Edits to a minibinder against an Actinomyces DUF6881 domain-containing protein

Target, the DUF6881 domain-containing protein: MSQYILSDWRSDDPENPFIVFVQIDSERYLERIINVFRDGRVEIESLWEEDPINISPPVPELQFINDQDEFTACYTTASLFETTWKEATDTRRLSPTSVNNLMQTLHNPDQGSGSA

Starting binder: MSLEEEIEEKAELAAERLKKITKTGDEEEIDRELRDVRAMFKAWYAFAYGPKKGKEIVDELIRKIREKLIKLFAQ

In silico complex, binder last:
Amino acid sequence: MSQYILSDWRSDDPENPFIVFVQIDSERYLERIINVFRDGRVEIESLWEEDPINISPPVPELQFINDQDEFTACYTTASLFETTWKEATDTRRLSPTSVNNLMQTLHNPDQGSGSA
Amino acid sequence: MSLEEEIEEKAELAAERLKKITKTGDEEEIDRELRDVRAMFKAWYAFAYGPKKGKEIVDELIRKIREKLIKLFAQ
Repeated sequence: MSQYILSDWRSDDPENPFIVFVQIDSERYLERIINVFRDGRVEIESLWEEDPINISPPVPELQFINDQDEFTACYTTASLFETTWKEATDTRRLSPTSVNNLMQTLHNPDQGSGSA
Repeated sequence: MSLEEEIEEKAELAAERLKKITKTGDEEEIDRELRDVRAMFKAWYAFAYGPKKGKEIVDELIRKIREKLIKLFAQ
């Protein structure tokens, strides 16, 4: 059972992504990641295919991430992640509309329809 | 395993993966690829260790990856 964490990284450094969207497994290890940059460029990685050694630590609990001033993070839905992943893999970018949708989800996590 | 040993192992793995997709091995190509890898690692290590410590880990990791990748092409 995968979980999906969407985060806003408020770094001043333009070389840092400002949106980080991850899929994690039941032990919180990364399965897929989408890094979104302010110019709409994306960087993606999938660790499913062949990495016998997980090259990242497990993602910390949401509270740990949110305790850091530079981050705001929430759980969200598989549907949102898969839609974002498809656009990212197809074009290596996210449209301004897609970016705005992710940011709105961060501010209104219940609006993502992840639960009832 | 110490943090330094973990960084060494991850750098070797990343360098081997980059070698497979690096065409010429000139330093401009390598530095461009490392810029992309750095962007990937920055977010991940910031999540796990916080922005400050995470940046330190990534800087060291990228330095080691570059060193190993250049060595692979010098052969």

All structures and effects on binding described here are computed rather than measured, and may be mistaken.

1. The first design makes the edit A39K in the binder's second helix, where the alanine rests against target F37. The edit is predicted to be tolerated, and the starting binder remains the incumbent, the best design so far. The lysine forms a salt bridge with target E43 but also sits near the positive charge of target R41, so attraction and repulsion may cancel.

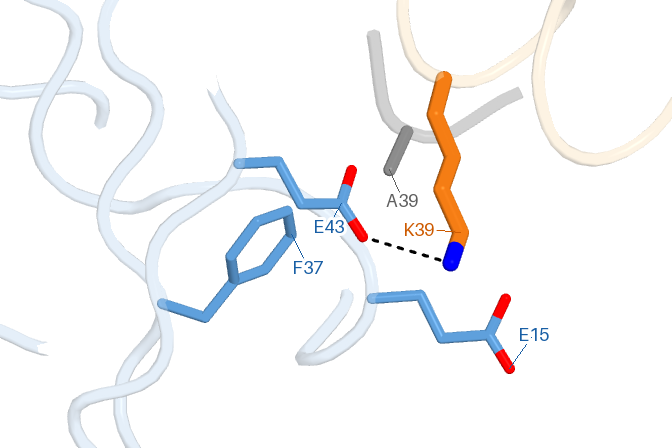
A39K, with the old side chain in gray, the new one in orange, and target E15, F37 and E43 in blue. Dashes in these pictures mark polar contacts in a single prediction; a bond that most other predictions lack is treated as absent in the text.

2. Farther along that helix, A48H replaces an alanine that touches target P57. It is expected to make little difference and is not kept. Histidine reaches target P57 and P60 and hydrogen-bonds to the backbone of target P58. Binder K42 meanwhile loses its salt bridge with target D13, which may offset the gain.

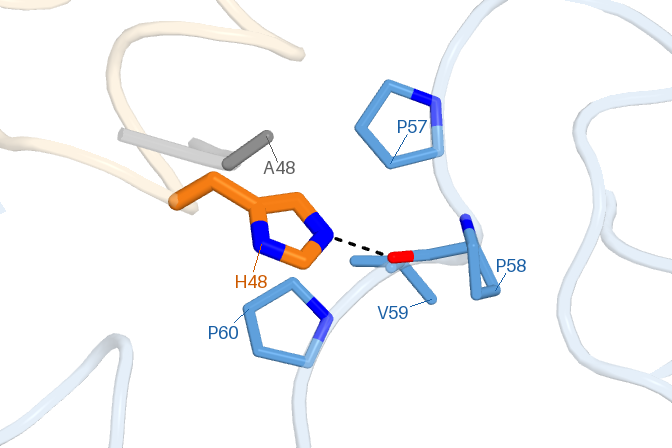
A48H beside target P57, P58, V59 and P60.

3. In the third helix, binder P51 lies against target E70 and F71. Changing it with P51V is predicted to be neutral, so the proline stays. Valine touches target W9 and E70, and its backbone hydrogen-bonds to target Q68, apparently an even trade.

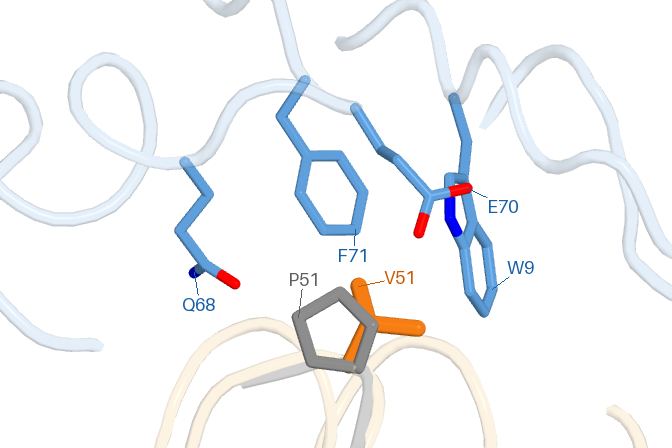
P51V among target W9, Q68, E70 and F71.

4. W44P removes a second-helix tryptophan that contacts target L30, S56, P57 and V59 and hydrogen-bonds to that serine. The edit is expected to help greatly, and this design becomes the incumbent. Proline touches target I33, and the binder shifts, bringing its F41 against target I55 and S56 and its K42 into a hydrogen bond with the backbone of target E15. Proline usually strains a helix, but here shedding a bulky ring may let the neighboring residues settle more favorably.

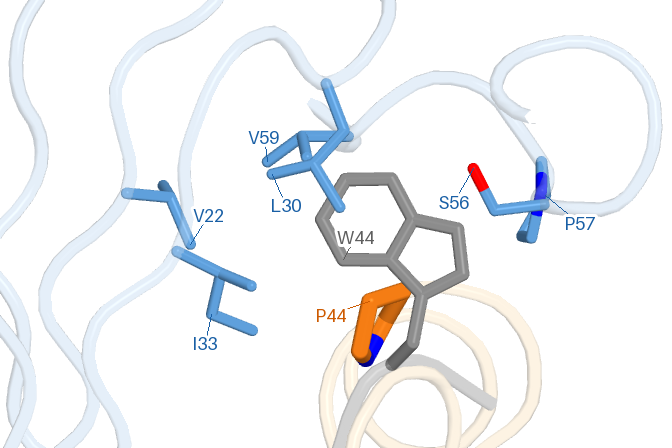
W44P with target L30, I33, S56, P57 and V59.

5. In the first helix, K10L replaces a lysine that leans on target I55. The prediction is that leucine is tolerated, with no gain to carry forward. It touches the same isoleucine, which suggests that the hydrocarbon part of lysine already supplies the nonpolar contact available here.

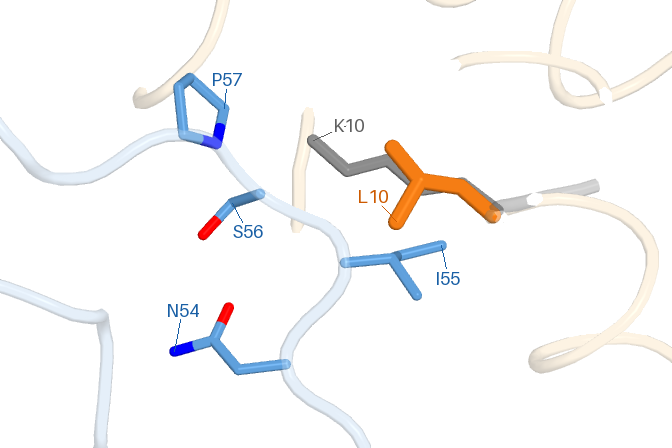
K10L near target N54, I55, S56 and P57.

6. Also in the first helix, R17A shortens an arginine that lies against target D51. This is expected neither to help nor to hurt, and the incumbent stands. Alanine touches target I53 instead. The arginine probably contributes little, despite having an acidic neighbor.

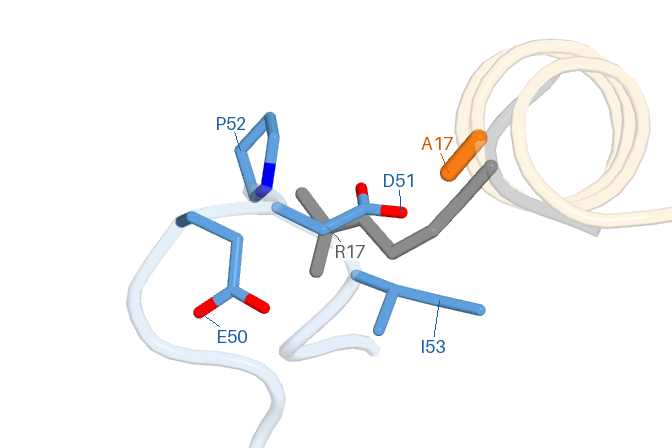
R17A beside target E50, D51, P52 and I53.

7. R17H exchanges the same arginine, with its contact to target D51, for histidine. Predicted to be advantageous, it joins W44P in a new incumbent. Histidine keeps the contact with target D51, adds a hydrogen bond to it, and meets target W48. Elsewhere, binder L13, F41 and P44 gain contacts with target I53, L30 and S56, respectively. A compact polar ring seems to suit a site with both an aromatic and an acidic side chain.

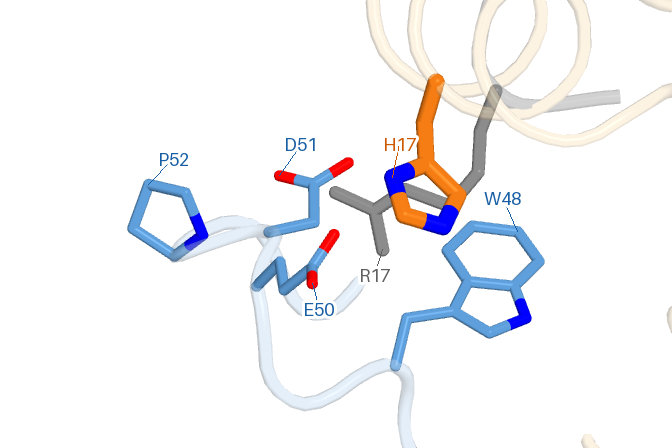
R17H with target W48, E50, D51 and P52.

8. Binder P44 now sits against target S56, and P44K puts a long, charged side chain in its place. The edit is predicted to be severely damaging, so proline is retained. Lysine touches target L30 and S56, but the binder shifts and its first-helix residues L13, A14 and H17 lose contact with target I53, I55 and W48, respectively. Taken with the tryptophan result, this suggests that a large residue here prevents the more favorable seating.

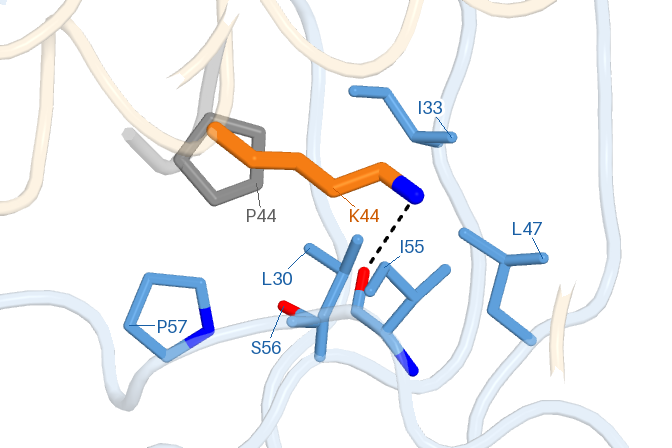
P44K among target L30, I33, I55, S56 and P57.

9. Y49A removes a ring that rests on target P57, at the end of the binder's second helix. The loss is predicted to be tolerated, leaving the incumbent unchanged. Alanine has no lasting contact with the target, so the tyrosine's contact appears dispensable.

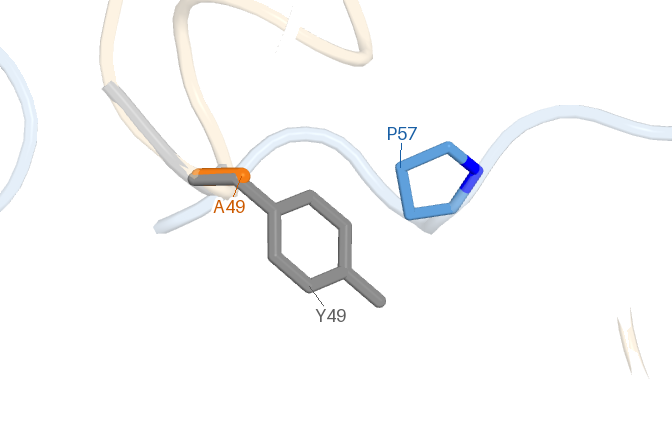
Y49A next to target P57.

10. In the incumbent, binder A39 touches target E43 and hydrogen-bonds through its backbone to target N35. A39G is expected to have little effect and is set aside. Glycine gives up the contact with the glutamate but keeps the hydrogen bond, which needs no side chain. That may be why the methyl group is not missed.

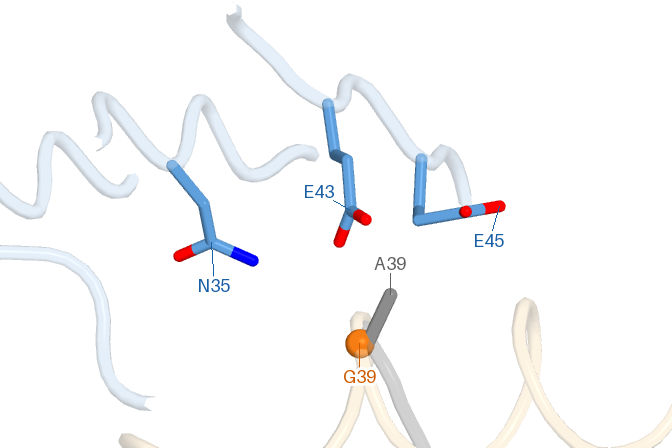
A39G near target N35, E43 and E45.

11. Y49F takes only the hydroxyl from the binder tyrosine beside target P57. This design is predicted to be on a par with the incumbent, which keeps its tyrosine. Phenylalanine holds the same contact. Together with the alanine variant, it implies that neither hydroxyl nor ring matters much.

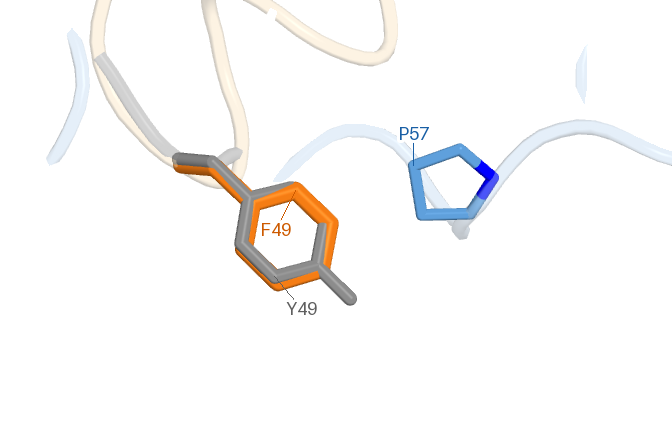
Y49F alongside target P57.

12. D36Y replaces a second-helix aspartate that touches target E45, an arrangement that puts negative charges close together. The edit is expected to hurt and is dropped. Tyrosine only grazes the glutamate, while binder H17 loses its close packing with target D51 and binder F41 parts from target L30. The large ring may disturb the fit by more than removing the repulsion is worth.

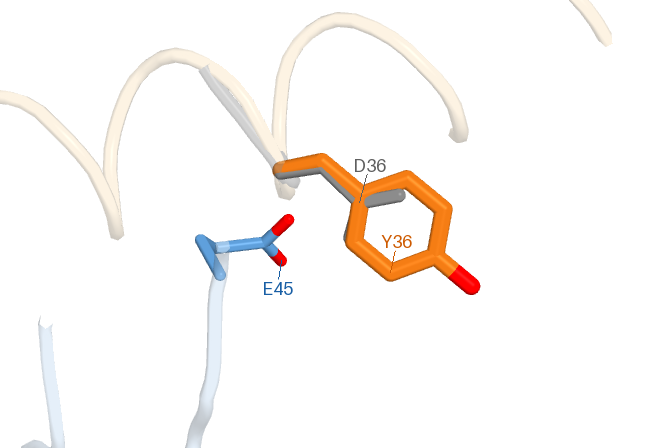
D36Y beside target E45.

13. D36T puts a small, uncharged residue in place of the same aspartate next to target E45. Threonine is predicted to be tolerated but does not displace the incumbent. It stays in contact with the glutamate without the like charge. Since this brings no gain, the repulsion is probably mild, and size seems to matter more than charge.

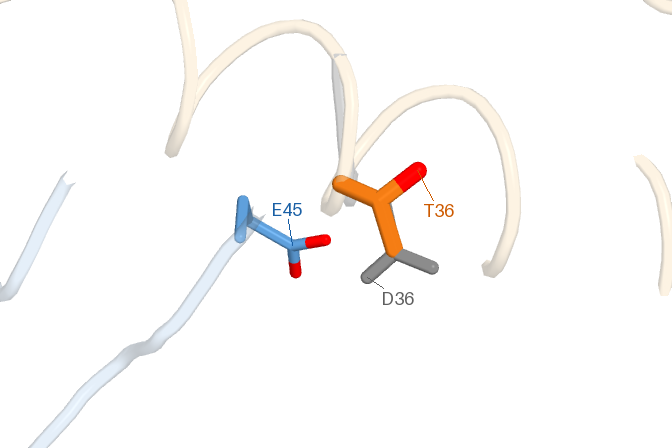
D36T with target E45.

14. Binder H17 contacts target W48 and D51 and hydrogen-bonds to the latter. The edit H17S is predicted to be damaging, and histidine stays. Serine merely brushes target D51, P52 and I53, and binder L13 and A14 lose their contacts with target I53 and I55. Although serine can form hydrogen bonds, it is probably too short to span the tryptophan and aspartate as histidine does.

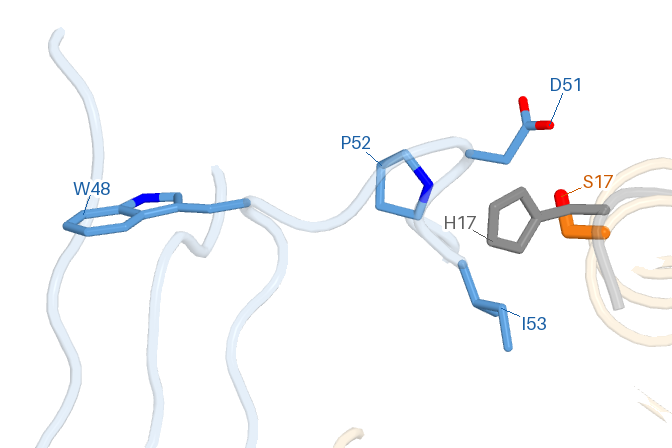
H17S among target W48, D51, P52 and I53.

15. A48W places a tryptophan where the binder's alanine meets target P57. It is expected to hurt, so the alanine remains. The new ring contacts target P57, P60 and F64 and hydrogen-bonds to the backbone of target P58. However, binder K42 leaves target W9 and N16 for a salt bridge with target E43, and binder F41 loses target L30. Histidine is tolerated here in the starting binder, so the larger ring may win its local contacts at too great a cost elsewhere.

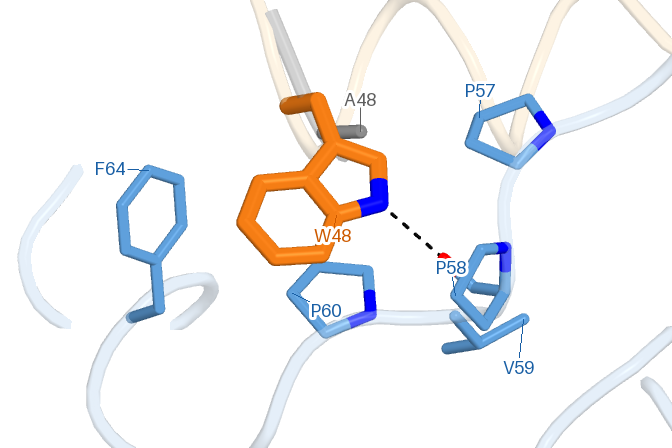
A48W with target P57, P58, P60 and F64.

16. In the second helix, F41V shrinks a phenylalanine that touches target L30, I55 and S56. This edit is predicted to be advantageous and is carried forward with W44P and R17H. Valine retains target I55 and S56, and binder M40 now reaches that isoleucine, while binder A14 loses it. The smaller, branched side chain may let the second helix fit more snugly around this target loop.

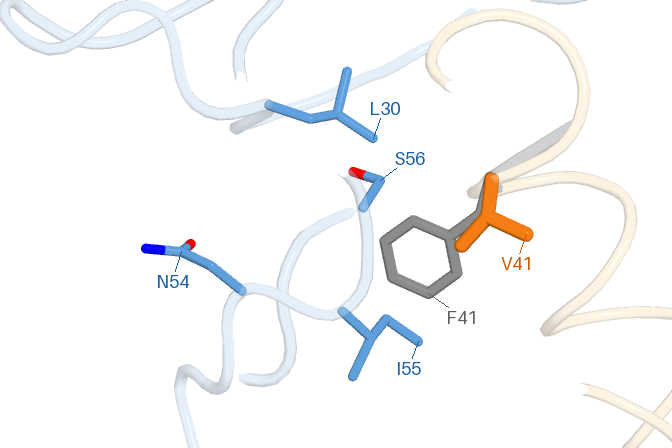
F41V near target L30, N54, I55 and S56.

17. F47V applies the same substitution to a binder phenylalanine surrounded by target S7, V20, V59, P60, I65 and F71. It is predicted to be tolerated, and the incumbent holds. Valine still contacts target P60, I65 and F71 and keeps a backbone hydrogen bond to target Q68, while binder A43 picks up target W9. Partial coverage of this largely hydrophobic patch appears to be enough.

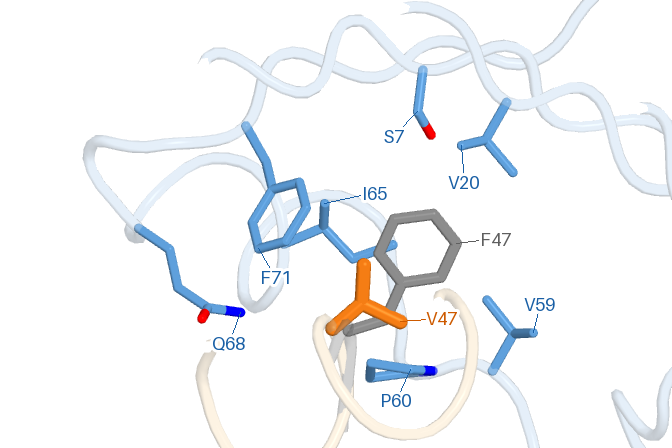
F47V among target S7, V20, V59, P60, I65, Q68 and F71.

18. A14L enlarges a first-helix alanine that lies against target W48. Leucine is expected to hurt and is not adopted. It reaches target W48, I53 and I55, but binder L13 loses target I53, binder Y45 loses its hydrogen bond to the backbone of target I55, and binder Y49 leaves target P57. The added bulk probably crowds the loop that these other residues hold.

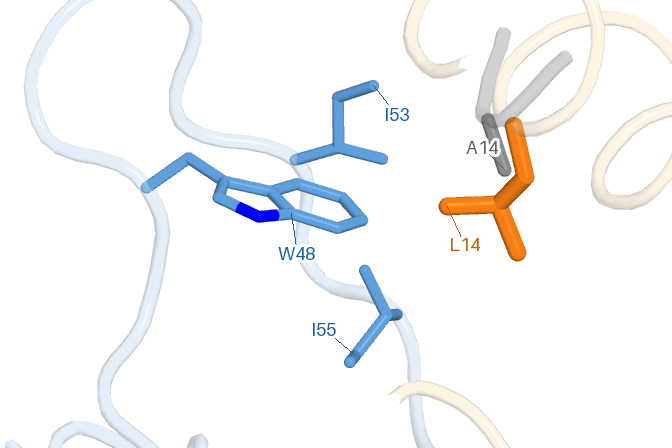
A14L beside target W48, I53 and I55.

The best design overall is design 16, which combines R17H, F41V and W44P. It is predicted to bind far better than the starting binder, and its interface is modelled with confidence.

Final binder: MSLEEEIEEKAELAAEHLKKITKTGDEEEIDRELRDVRAMVKAPYAFAYGPKKGKEIVDELIRKIREKLIKLFAQ

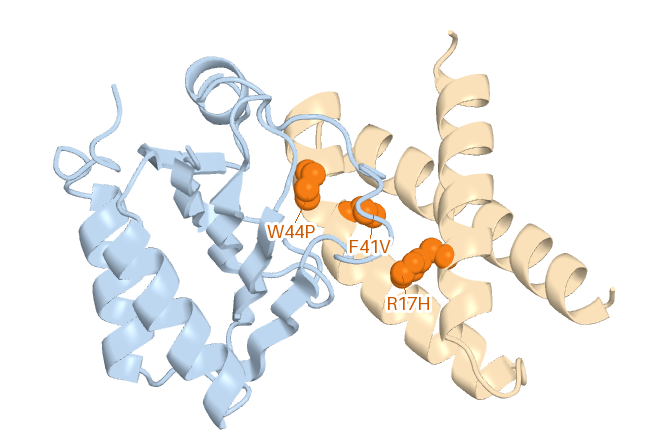
The final complex, with the target in pale blue, the binder in pale orange, and the side chains changed by R17H, F41V and W44P as orange spheres.

The predictions favor a binder that meets the target's stretch from W48 to P57 with compact side chains. Binder position 44 has the largest effect, with proline against target S56 strongly preferred to tryptophan or lysine. At binder position 41, valine suits target I55 and S56 better than phenylalanine does. At binder position 17, histidine is the best of the residues tried, probably because it both touches target W48 and hydrogen-bonds to target D51.

The rest of the modelled interface includes binder M40 against target E45, W48 and I55, and binder K42 against target W9, E15 and N16, though neither is tested by an edit. Binder position 47 covers the patch around target I65 and F71, where the hydrophobic phenylalanine and valine serve about equally. Binder positions 10, 39, 49 and 51 accept the substitutions tried without benefit.

What the predictions chiefly disfavor is added bulk: leucine at binder position 14, tyrosine at 36 and tryptophan at 48. They prefer alanine at 14, aspartate or threonine at 36, and something smaller than tryptophan at 48. A larger side chain can touch more of this target and still lower the predicted binding, so an edit is best judged by what happens across the whole interface.